The starting design is a 118-residue nanobody that sets all three of its CDR loops against a PDZ domain-containing protein from Oceanobacillus. No experiment stands behind the structures or binding outcomes described here; all are computed predictions. Residues are numbered sequentially along each chain, not by an antibody scheme.

Target: MGIVHSSAKGNIGTEVLQVKESSTADTAEIKPNDIILEMDGDKITGYEAFELTLNKRAVHSYVHLIILRKNKRISVNCMVDNYPETY

Starting nanobody: QVQLVQSGGGLVQAGGSLRLSCAASVRDFDWTSFGWYRQAPGKQRELVADINPLGDTDYADSGKGRFTISRDNAKNTVYLQMNRLKPEDTAVYYCHAEDFLGPPNEAWGQGTQVTVSS

This is the structural model for those sequences.
Amino acid sequence: MGIVHSSAKGNIGTEVLQVKESSTADTAEIKPNDIILEMDGDKITGYEAFELTLNKRAVHSYVHLIILRKNKRISVNCMVDNYPETY
Amino acid sequence: QVQLVQSGGGLVQAGGSLRLSCAASVRDFDWTSFGWYRQAPGKQRELVADINPLGDTDYADSGKGRFTISRDNAKNTVYLQMNRLKPEDTAVYYCHAEDFLGPPNEAWGQGTQVTVSS
Repeated sequence: MGIVHSSAKGNIGTEVLQVKESSTADTAEIKPNDIILEMDGDKITGYEAFELTLNKRAVHSYVHLIILRKNKRISVNCMVDNYPETY
Repeated sequence: QVQLVQSGGGLVQAGGSLRLSCAASVRDFDWTSFGWYRQAPGKQRELVADINPLGDTDYADSGKGRFTISRDNAKNTVYLQMNRLKPEDTAVYYCHAEDFLGPPNEAWGQGTQVTVSS
């Protein structure tokens, strides 16, 4: 997906810190300081919840994200990158 | 089932203060955004202030510096502190909730009259 993120305060979402240029997150118009709150109906409480939920998805499939941006709820679809799933 | 019950309001002289309260029965208060809106006679309802689940706030110019929105997650209650009230602040005030989980879902409180006399 091409983001650097960390748990937001209060365990409410994960905050996007950086978006890699030309990544699938960049193409979906995810921006720094966005808070990702939900992925495909699953609550994202922080960094680990995001990683665990994303790891269940097939590469090149799409996930539906609910994002908090400047006090607005925003819905985006983002493709899962070709990411190494073993480590 | 979302339900917002407002309290506070009433008649106050110009320069005075009021605190509005909104008790929220929502699915997940901590993951809900809240706002205060107002509607004066013959005017459209307008946003006064909002607060997101992270506690970040935003204010309309009409009340900036005089109004403060806050939330108490332990009591599931949202507040609007209104200071240095002016006659032009006279309106029905509504609290509003928007749940961020699942499909968009919102609710409105019943409204409370604020009347500021000169």

In CDR1, Asp28 forms a salt bridge with the target's Lys43, and Trp31 lies against the target's Ile12, Leu37, Lys43 and Thr45. In CDR2, Asp50 and Asn52 hydrogen-bond to the target's Asn71, while Leu54 and Asp56 meet its Lys9. In CDR3, Phe100 rests on the target's strand residues Leu37, Leu68 and Arg73, and Gly102 makes backbone hydrogen bonds with the target's Glu38 and Arg73.

In the presence of D30Y, the first candidate's substitution, predicted binding appears diminished. The binder's Asp30 only grazes the target's Ile12, and the tyrosine variant has no reliable pose. So slight a contact does not explain the loss, though a bulky ring may be hard to accommodate here.

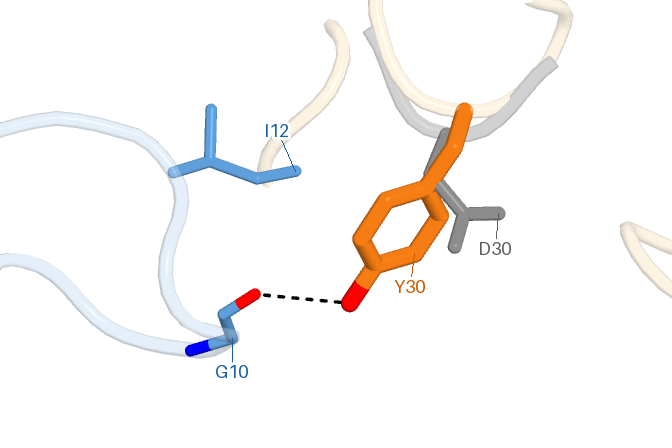
D30Y near the target's Gly10 and Ile12, with the old side chain in gray, the new one in orange and target residues in blue. Dashes in these pictures mark polar contacts in a single prediction; a bond that most other predictions lack is treated as absent in the text.

The binder with D28Y is predicted to underperform the best design so far, still the starting one. Asp28 pairs its negative charge with the target's Lys43, which neutral tyrosine cannot do. The variant cannot be placed with confidence, but losing the salt bridge is the likely cost.

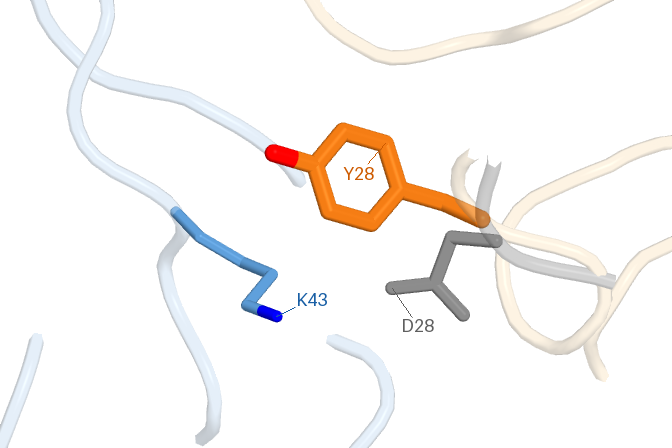
D28Y beside the target's Lys43.

Relative to the best design so far, P53R/D99S greatly weakens the predicted association. The binder's Pro53 brushes the target's Ile12 and Leu68, and its Asp99 brushes the target's Arg73. No dependable pose emerges. A long, charged arginine seems a poor match for those hydrophobic neighbors, but the two substitutions cannot be judged separately.

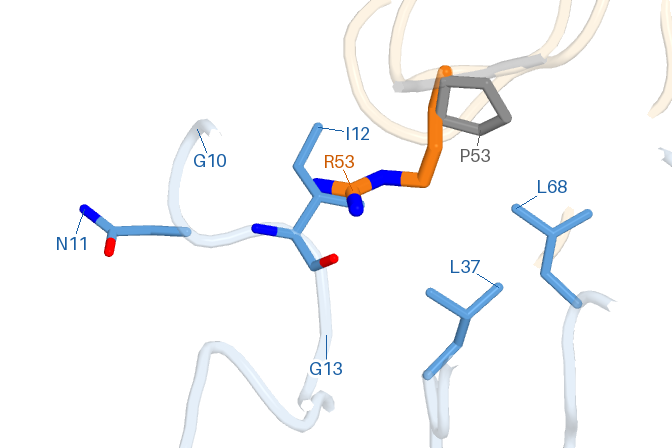
P53R, overlaid on the earlier pose, among the target's Ile12, Leu37 and Leu68.

When D99Q/P103S is introduced, the modelled complex is tighter. Both CDR3 positions merely skim the target's Arg73 before and after, so their contacts do not account for the gain. Removing a charge and a rigid proline might let the loop settle more comfortably, though neither substitution can take the credit alone. The pair is carried forward.

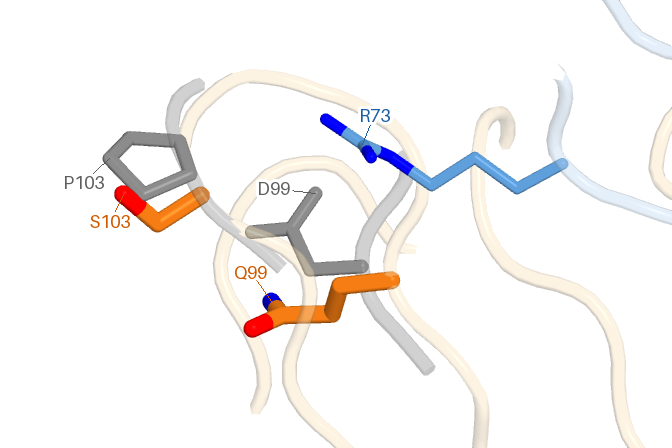
D99Q/P103S near the target's Arg73.

With D28Y/F100V present, predicted binding appears sharply diminished, and the pose is uncertain. In the best design so far, Phe100 covers the target's Leu37, Leu68 and Arg73 and makes a backbone hydrogen bond with that arginine. Short, branched valine may not reach across this surface. However, the candidate also gives up the salt bridge to the target's Lys43, a change already unfavorable alone.

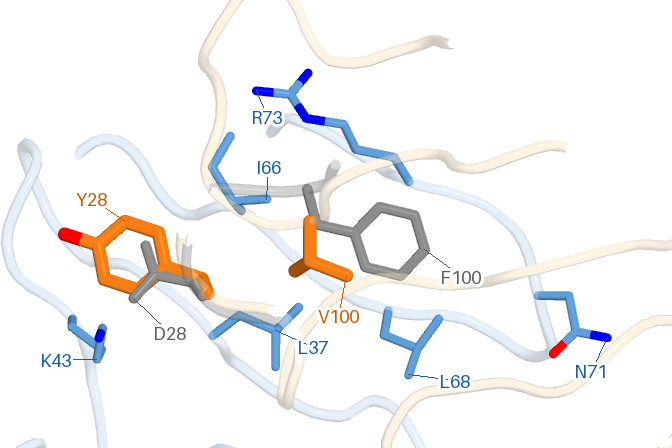
D28Y/F100V, overlaid on the earlier pose, with the target's Leu37, Lys43, Leu68 and Arg73.

The binder with E98W falls short of the best design so far in predicted binding. Glu98 lies at the fringe of the target's Asn71 and Arg73, whereas tryptophan presses against Arg73. The binder's Phe100 and Leu101 also gain packing, on the target's Ile66 and Glu38 respectively. Yet the backbone hydrogen bonds from binder residues 100 and 102 to the target disappear. The ring seems to shift CDR3, and extra packing apparently does not repay the lost bonds.

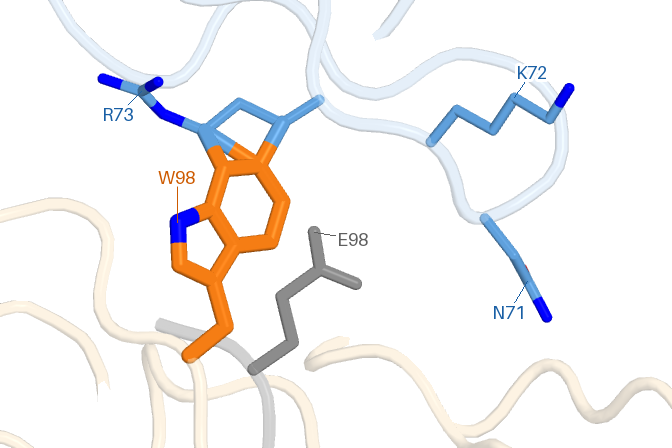
E98W beside the target's Asn71, Lys72 and Arg73.

Compared with the best design so far, P53A/E98T severely weakens the computed association. Here the binder's Pro53 rests on the target's Ile12, and Glu98 is at the edge of the target's Asn71 and Arg73. The variant has no convincing pose. Alanine removes proline's backbone restraint and threonine removes a negative charge near an arginine; either could matter.

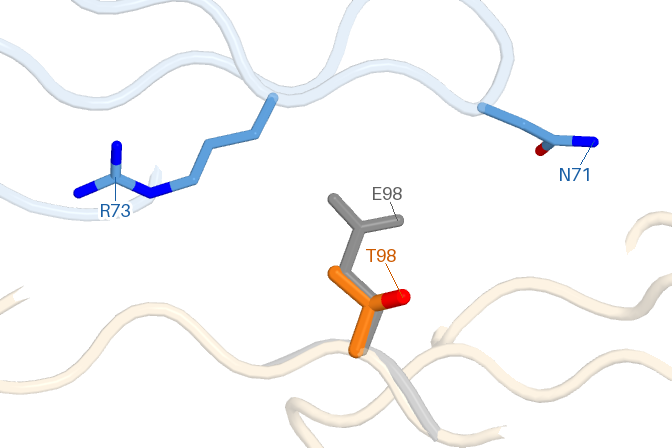
E98T, overlaid on the earlier pose, near the target's Asn71 and Arg73.

Introducing D50G/G102T makes the predicted complex much weaker, with no trustworthy pose. Glycine removes the side chain through which the binder's Asp50 packs against and hydrogen-bonds to the target's Asn71. Threonine adds a branched side chain where the binder's backbone meets the target's Glu38 and Arg73. Crowding there is plausible, but the loss belongs to the pair.

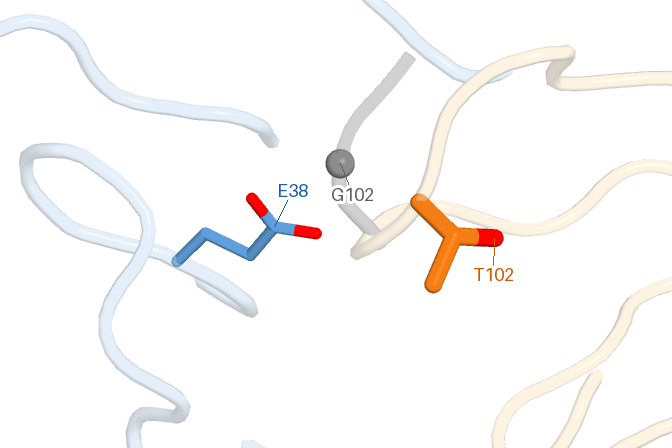
G102T beside the target's Glu38.

In the presence of W31S, predicted binding appears greatly reduced. The binder's Trp31 spans the target's Ile12, Leu37, Lys43 and Thr45, and the serine variant finds no secure pose. A broad indole ring can cover both hydrophobic side chains and the carbon stem of a lysine, a surface that small, polar serine would probably leave bare.

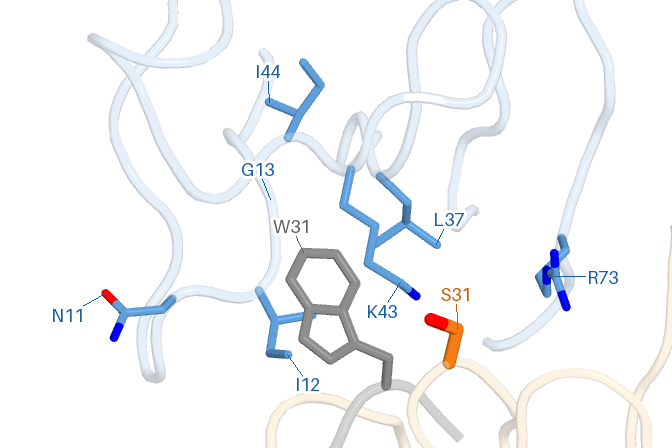
W31S facing the target's Ile12, Leu37 and Lys43.

The binder with D50M is predicted to outbind the best design so far. Methionine still packs against the target's Asn71 but gives up the hydrogen bond that aspartate makes. A partly buried carboxylate pays a price for shedding water, so a neutral, flexible side chain may be the better bargain even without that bond. D50M is kept.

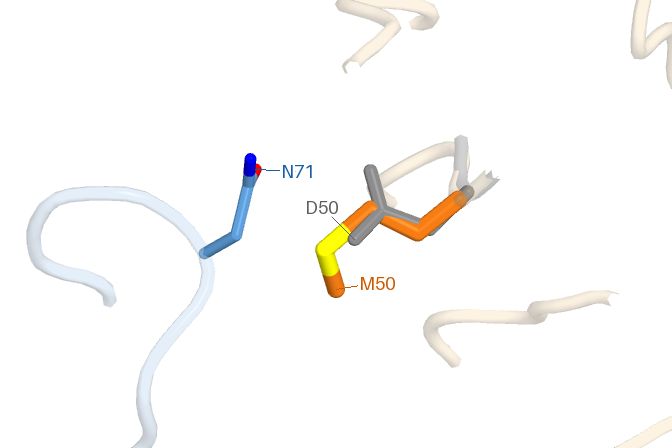
D50M beside the target's Asn71.

Relative to this updated design, P53T markedly weakens the predicted association, and the pose becomes unreliable. The binder's Pro53 has only glancing contact with the target's Ile12 and Leu68, too little to explain the effect. Its ring more likely holds CDR2 in shape, which would also fit the paired candidates carrying arginine or alanine here.

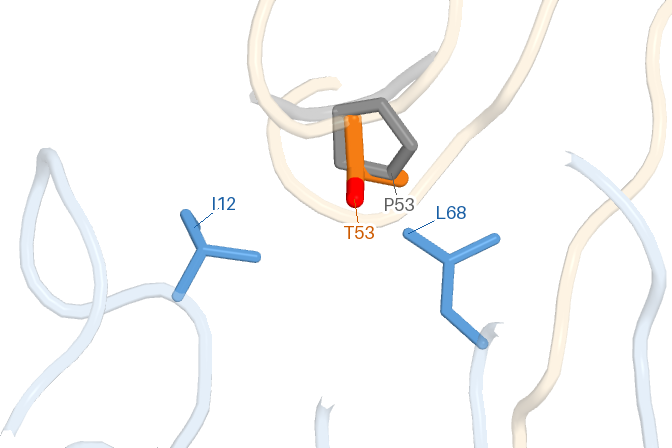
P53T, overlaid on the earlier pose, near the target's Ile12 and Leu68.

When L54M/G102P is introduced, the modelled complex is far weaker and has no well-defined pose. The binder's Leu54 nestles against the target's Lys9, Ile12 and Ile35, with a backbone hydrogen bond to Lys9. Methionine keeps the hydrophobic character but changes the shape. At binder position 102, proline restricts the backbone and lacks an amide hydrogen, which could disrupt bonding to the target's Glu38 and Arg73. Their separate effects are unknown.

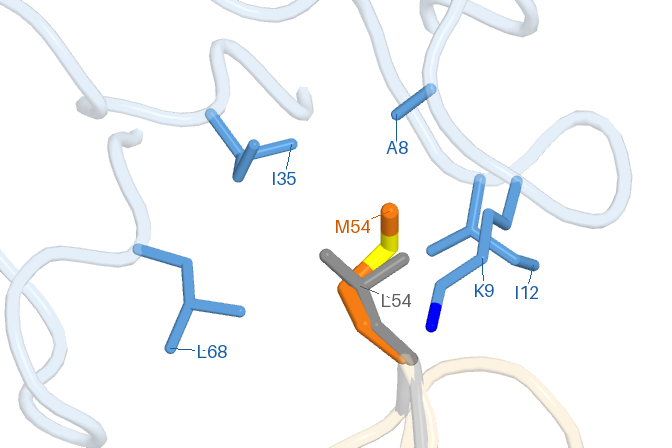
L54M, overlaid on the earlier pose, among the target's Lys9, Ile12 and Ile35.

With L54V/P104E, predicted binding again appears much diminished. The shorter valine retains the target's Ile35 but loses Ile12 and Lys9, including the backbone hydrogen bond. The binder's Pro104 leans on the target's Arg73, whereas glutamate finds no stable partner despite its complementary charge. The binder's Phe100 also loses its backbone bond to Arg73, and Leu101 slips off the target's Leu37. Both loops lose contacts, so neither substitution can be singled out.

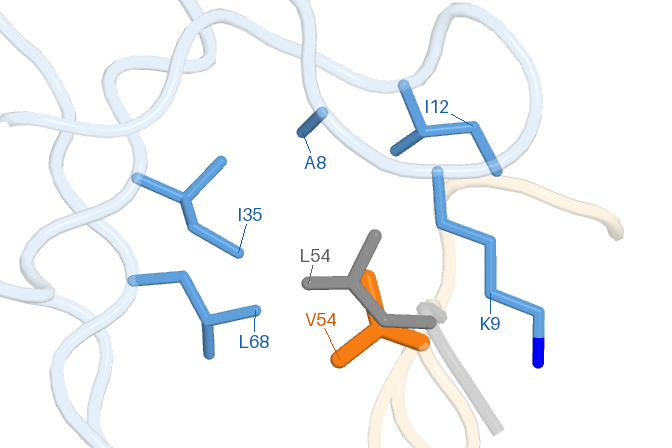
L54V facing the target's Lys9, Ile12 and Ile35.

The binder with G102E is expected to bind far more weakly than the best design so far. Gly102's backbone hydrogen bonds to the target's Glu38 and Arg73 vanish, and glutamate makes no lasting contact. The binder's Phe100 trades the target's Leu68 for Ile66, while Leu101 leaves the target's Leu37 and Pro104 leaves Arg73. Repulsion from Glu38 may contribute, but a need for glycine's small size and backbone freedom would also fit the threonine and proline candidates.

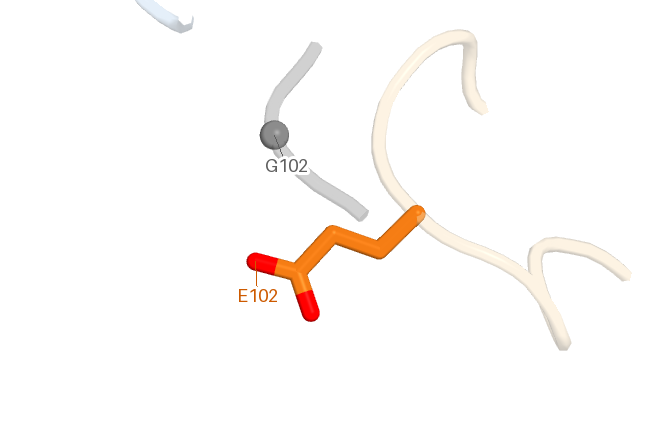
G102E, with the old binder overlaid on the new pose and no target residue close enough to be drawn.

Relative to the best design so far, F100M strengthens the predicted association. Methionine keeps phenylalanine's packing against the target's Leu37 and Arg73, along with the backbone hydrogen bond to Arg73, but no longer packs against Leu68. The contacts alone therefore do not explain the gain. A flexible chain may fit more easily than a rigid ring while keeping a reach that valine lacks. F100M is carried forward.

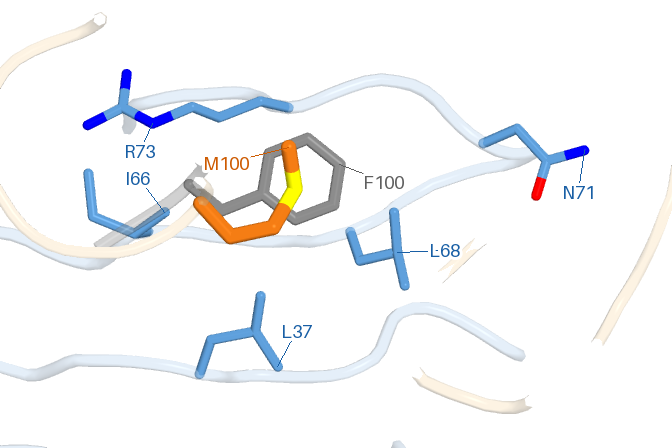
F100M among the target's Leu37, Leu68 and Arg73.

Once W31Y is introduced, the computed complex is much weaker. Tyrosine still meets the target's Ile12, Leu37 and Lys43 and adds a hydrogen bond involving backbone with the target's Arg73, but it loses Thr45. The binder's Pro53 also gains packing against the target's Leu68. Taken with the serine result, this suggests that the site needs tryptophan's full breadth, and that a smaller aromatic ring is not enough.

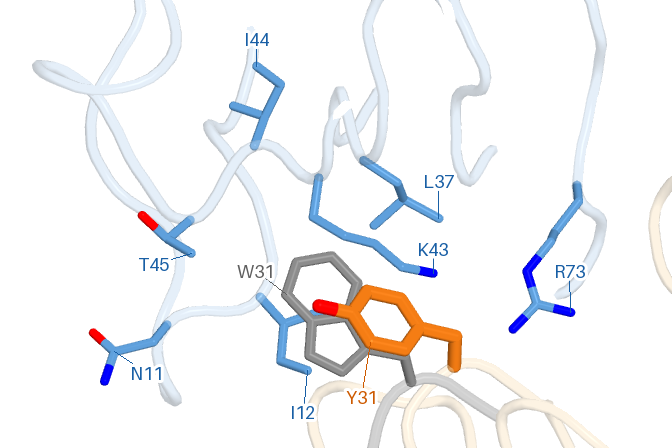
W31Y among the target's Ile12, Leu37, Lys43, Thr45 and Arg73.

In the presence of N52I, predicted binding appears strongly diminished. The binder's Asn52 sits against the target's Leu68 and hydrogen-bonds to its Asn71. Isoleucine packs against both, and the binder's Pro53 gains contact with the target's Ile12, but the hydrogen bond is gone. With methionine already at binder position 50, this probably leaves the target's Asn71 without a polar partner.

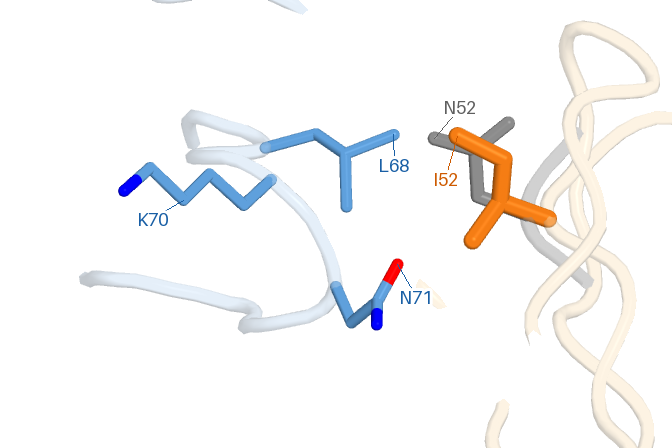
N52I beside the target's Leu68, Lys70 and Asn71.

The binder with S103Q trails the best design so far by a wide margin in predicted binding, and its pose is unresolved. The binder's Ser103 hardly reaches the target's Arg73, so lost contact is no explanation. Glutamine is longer than either serine or the original proline and may disturb the loop next to Gly102.

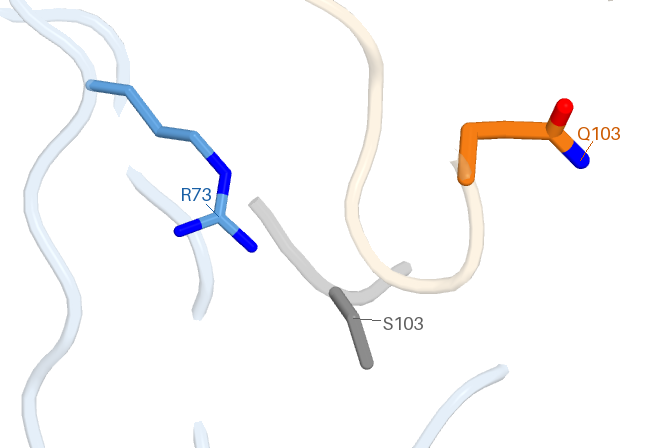
S103Q, overlaid on the earlier pose, near the target's Arg73.

Compared with the best design so far, D30G/P104A leaves the predicted association about the same. Glycine, like aspartate, only skirts the target's Ile12, while alanine reduces the packing against the target's Arg73 to a light touch. Unless the effects cancel, neither original side chain seems essential. The pair is not adopted.

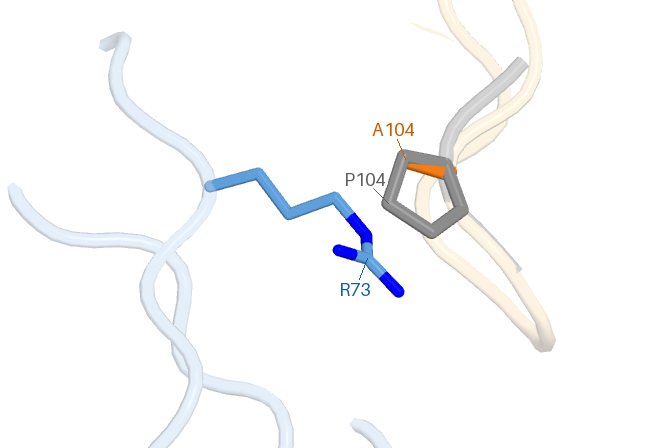
P104A near the target's Arg73.

The best design overall carries D50M/D99Q/F100M/P103S. It is predicted to bind far better than the starting nanobody, and its modelled interface is moderately confident.

Final nanobody: QVQLVQSGGGLVQAGGSLRLSCAASVRDFDWTSFGWYRQAPGKQRELVAMINPLGDTDYADSGKGRFTISRDNAKNTVYLQMNRLKPEDTAVYYCHAEQMLGSPNEAWGQGTQVTVSS

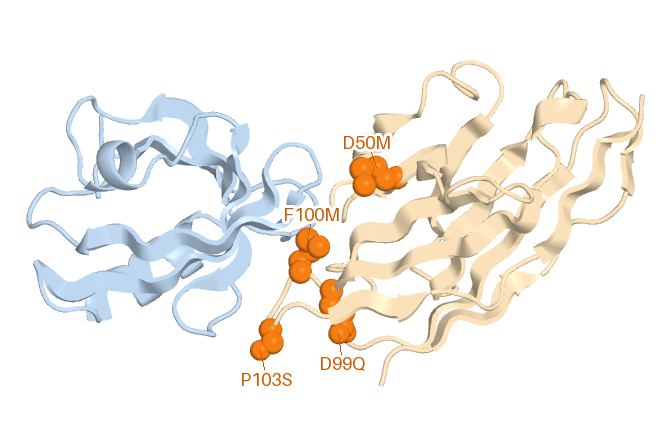
The whole final complex, with the target in pale blue, the binder in pale orange and the side chains that differ from the start as orange spheres.

The predictions favor a binder that covers this target's hydrophobic surface while satisfying the polar groups around it. In CDR1, that means tryptophan at position 31 across the target's Ile12, Leu37, Lys43 and Thr45, and aspartate at 28 to pair with Lys43. In CDR2, they favor methionine at 50 against the target's Asn71, asparagine at 52 to hydrogen-bond with it, and proline at 53. Leucine at 54, against the target's Lys9, Ile12 and Ile35, is the safest choice, although its replacements appear only in pairs.

In CDR3, the predictions favor flexible, hydrophobic methionine at 100 over the target's Leu37 and Arg73, and glycine at 102 for backbone bonding to the target's Glu38 and Arg73. Leu101 lies against the target's Leu37 and Lys43 but is never varied. Glutamine at 99 and serine at 103 are favored together, and small residues at 30 and 104 appear tolerated together. The predictions argue against bulky rings at binder positions 30 and 98, a smaller residue at 31, a side chain at 102 and a long one at 103. They also warn against gaining packing at the expense of the Asn52 hydrogen bond or the backbone bonds of CDR3.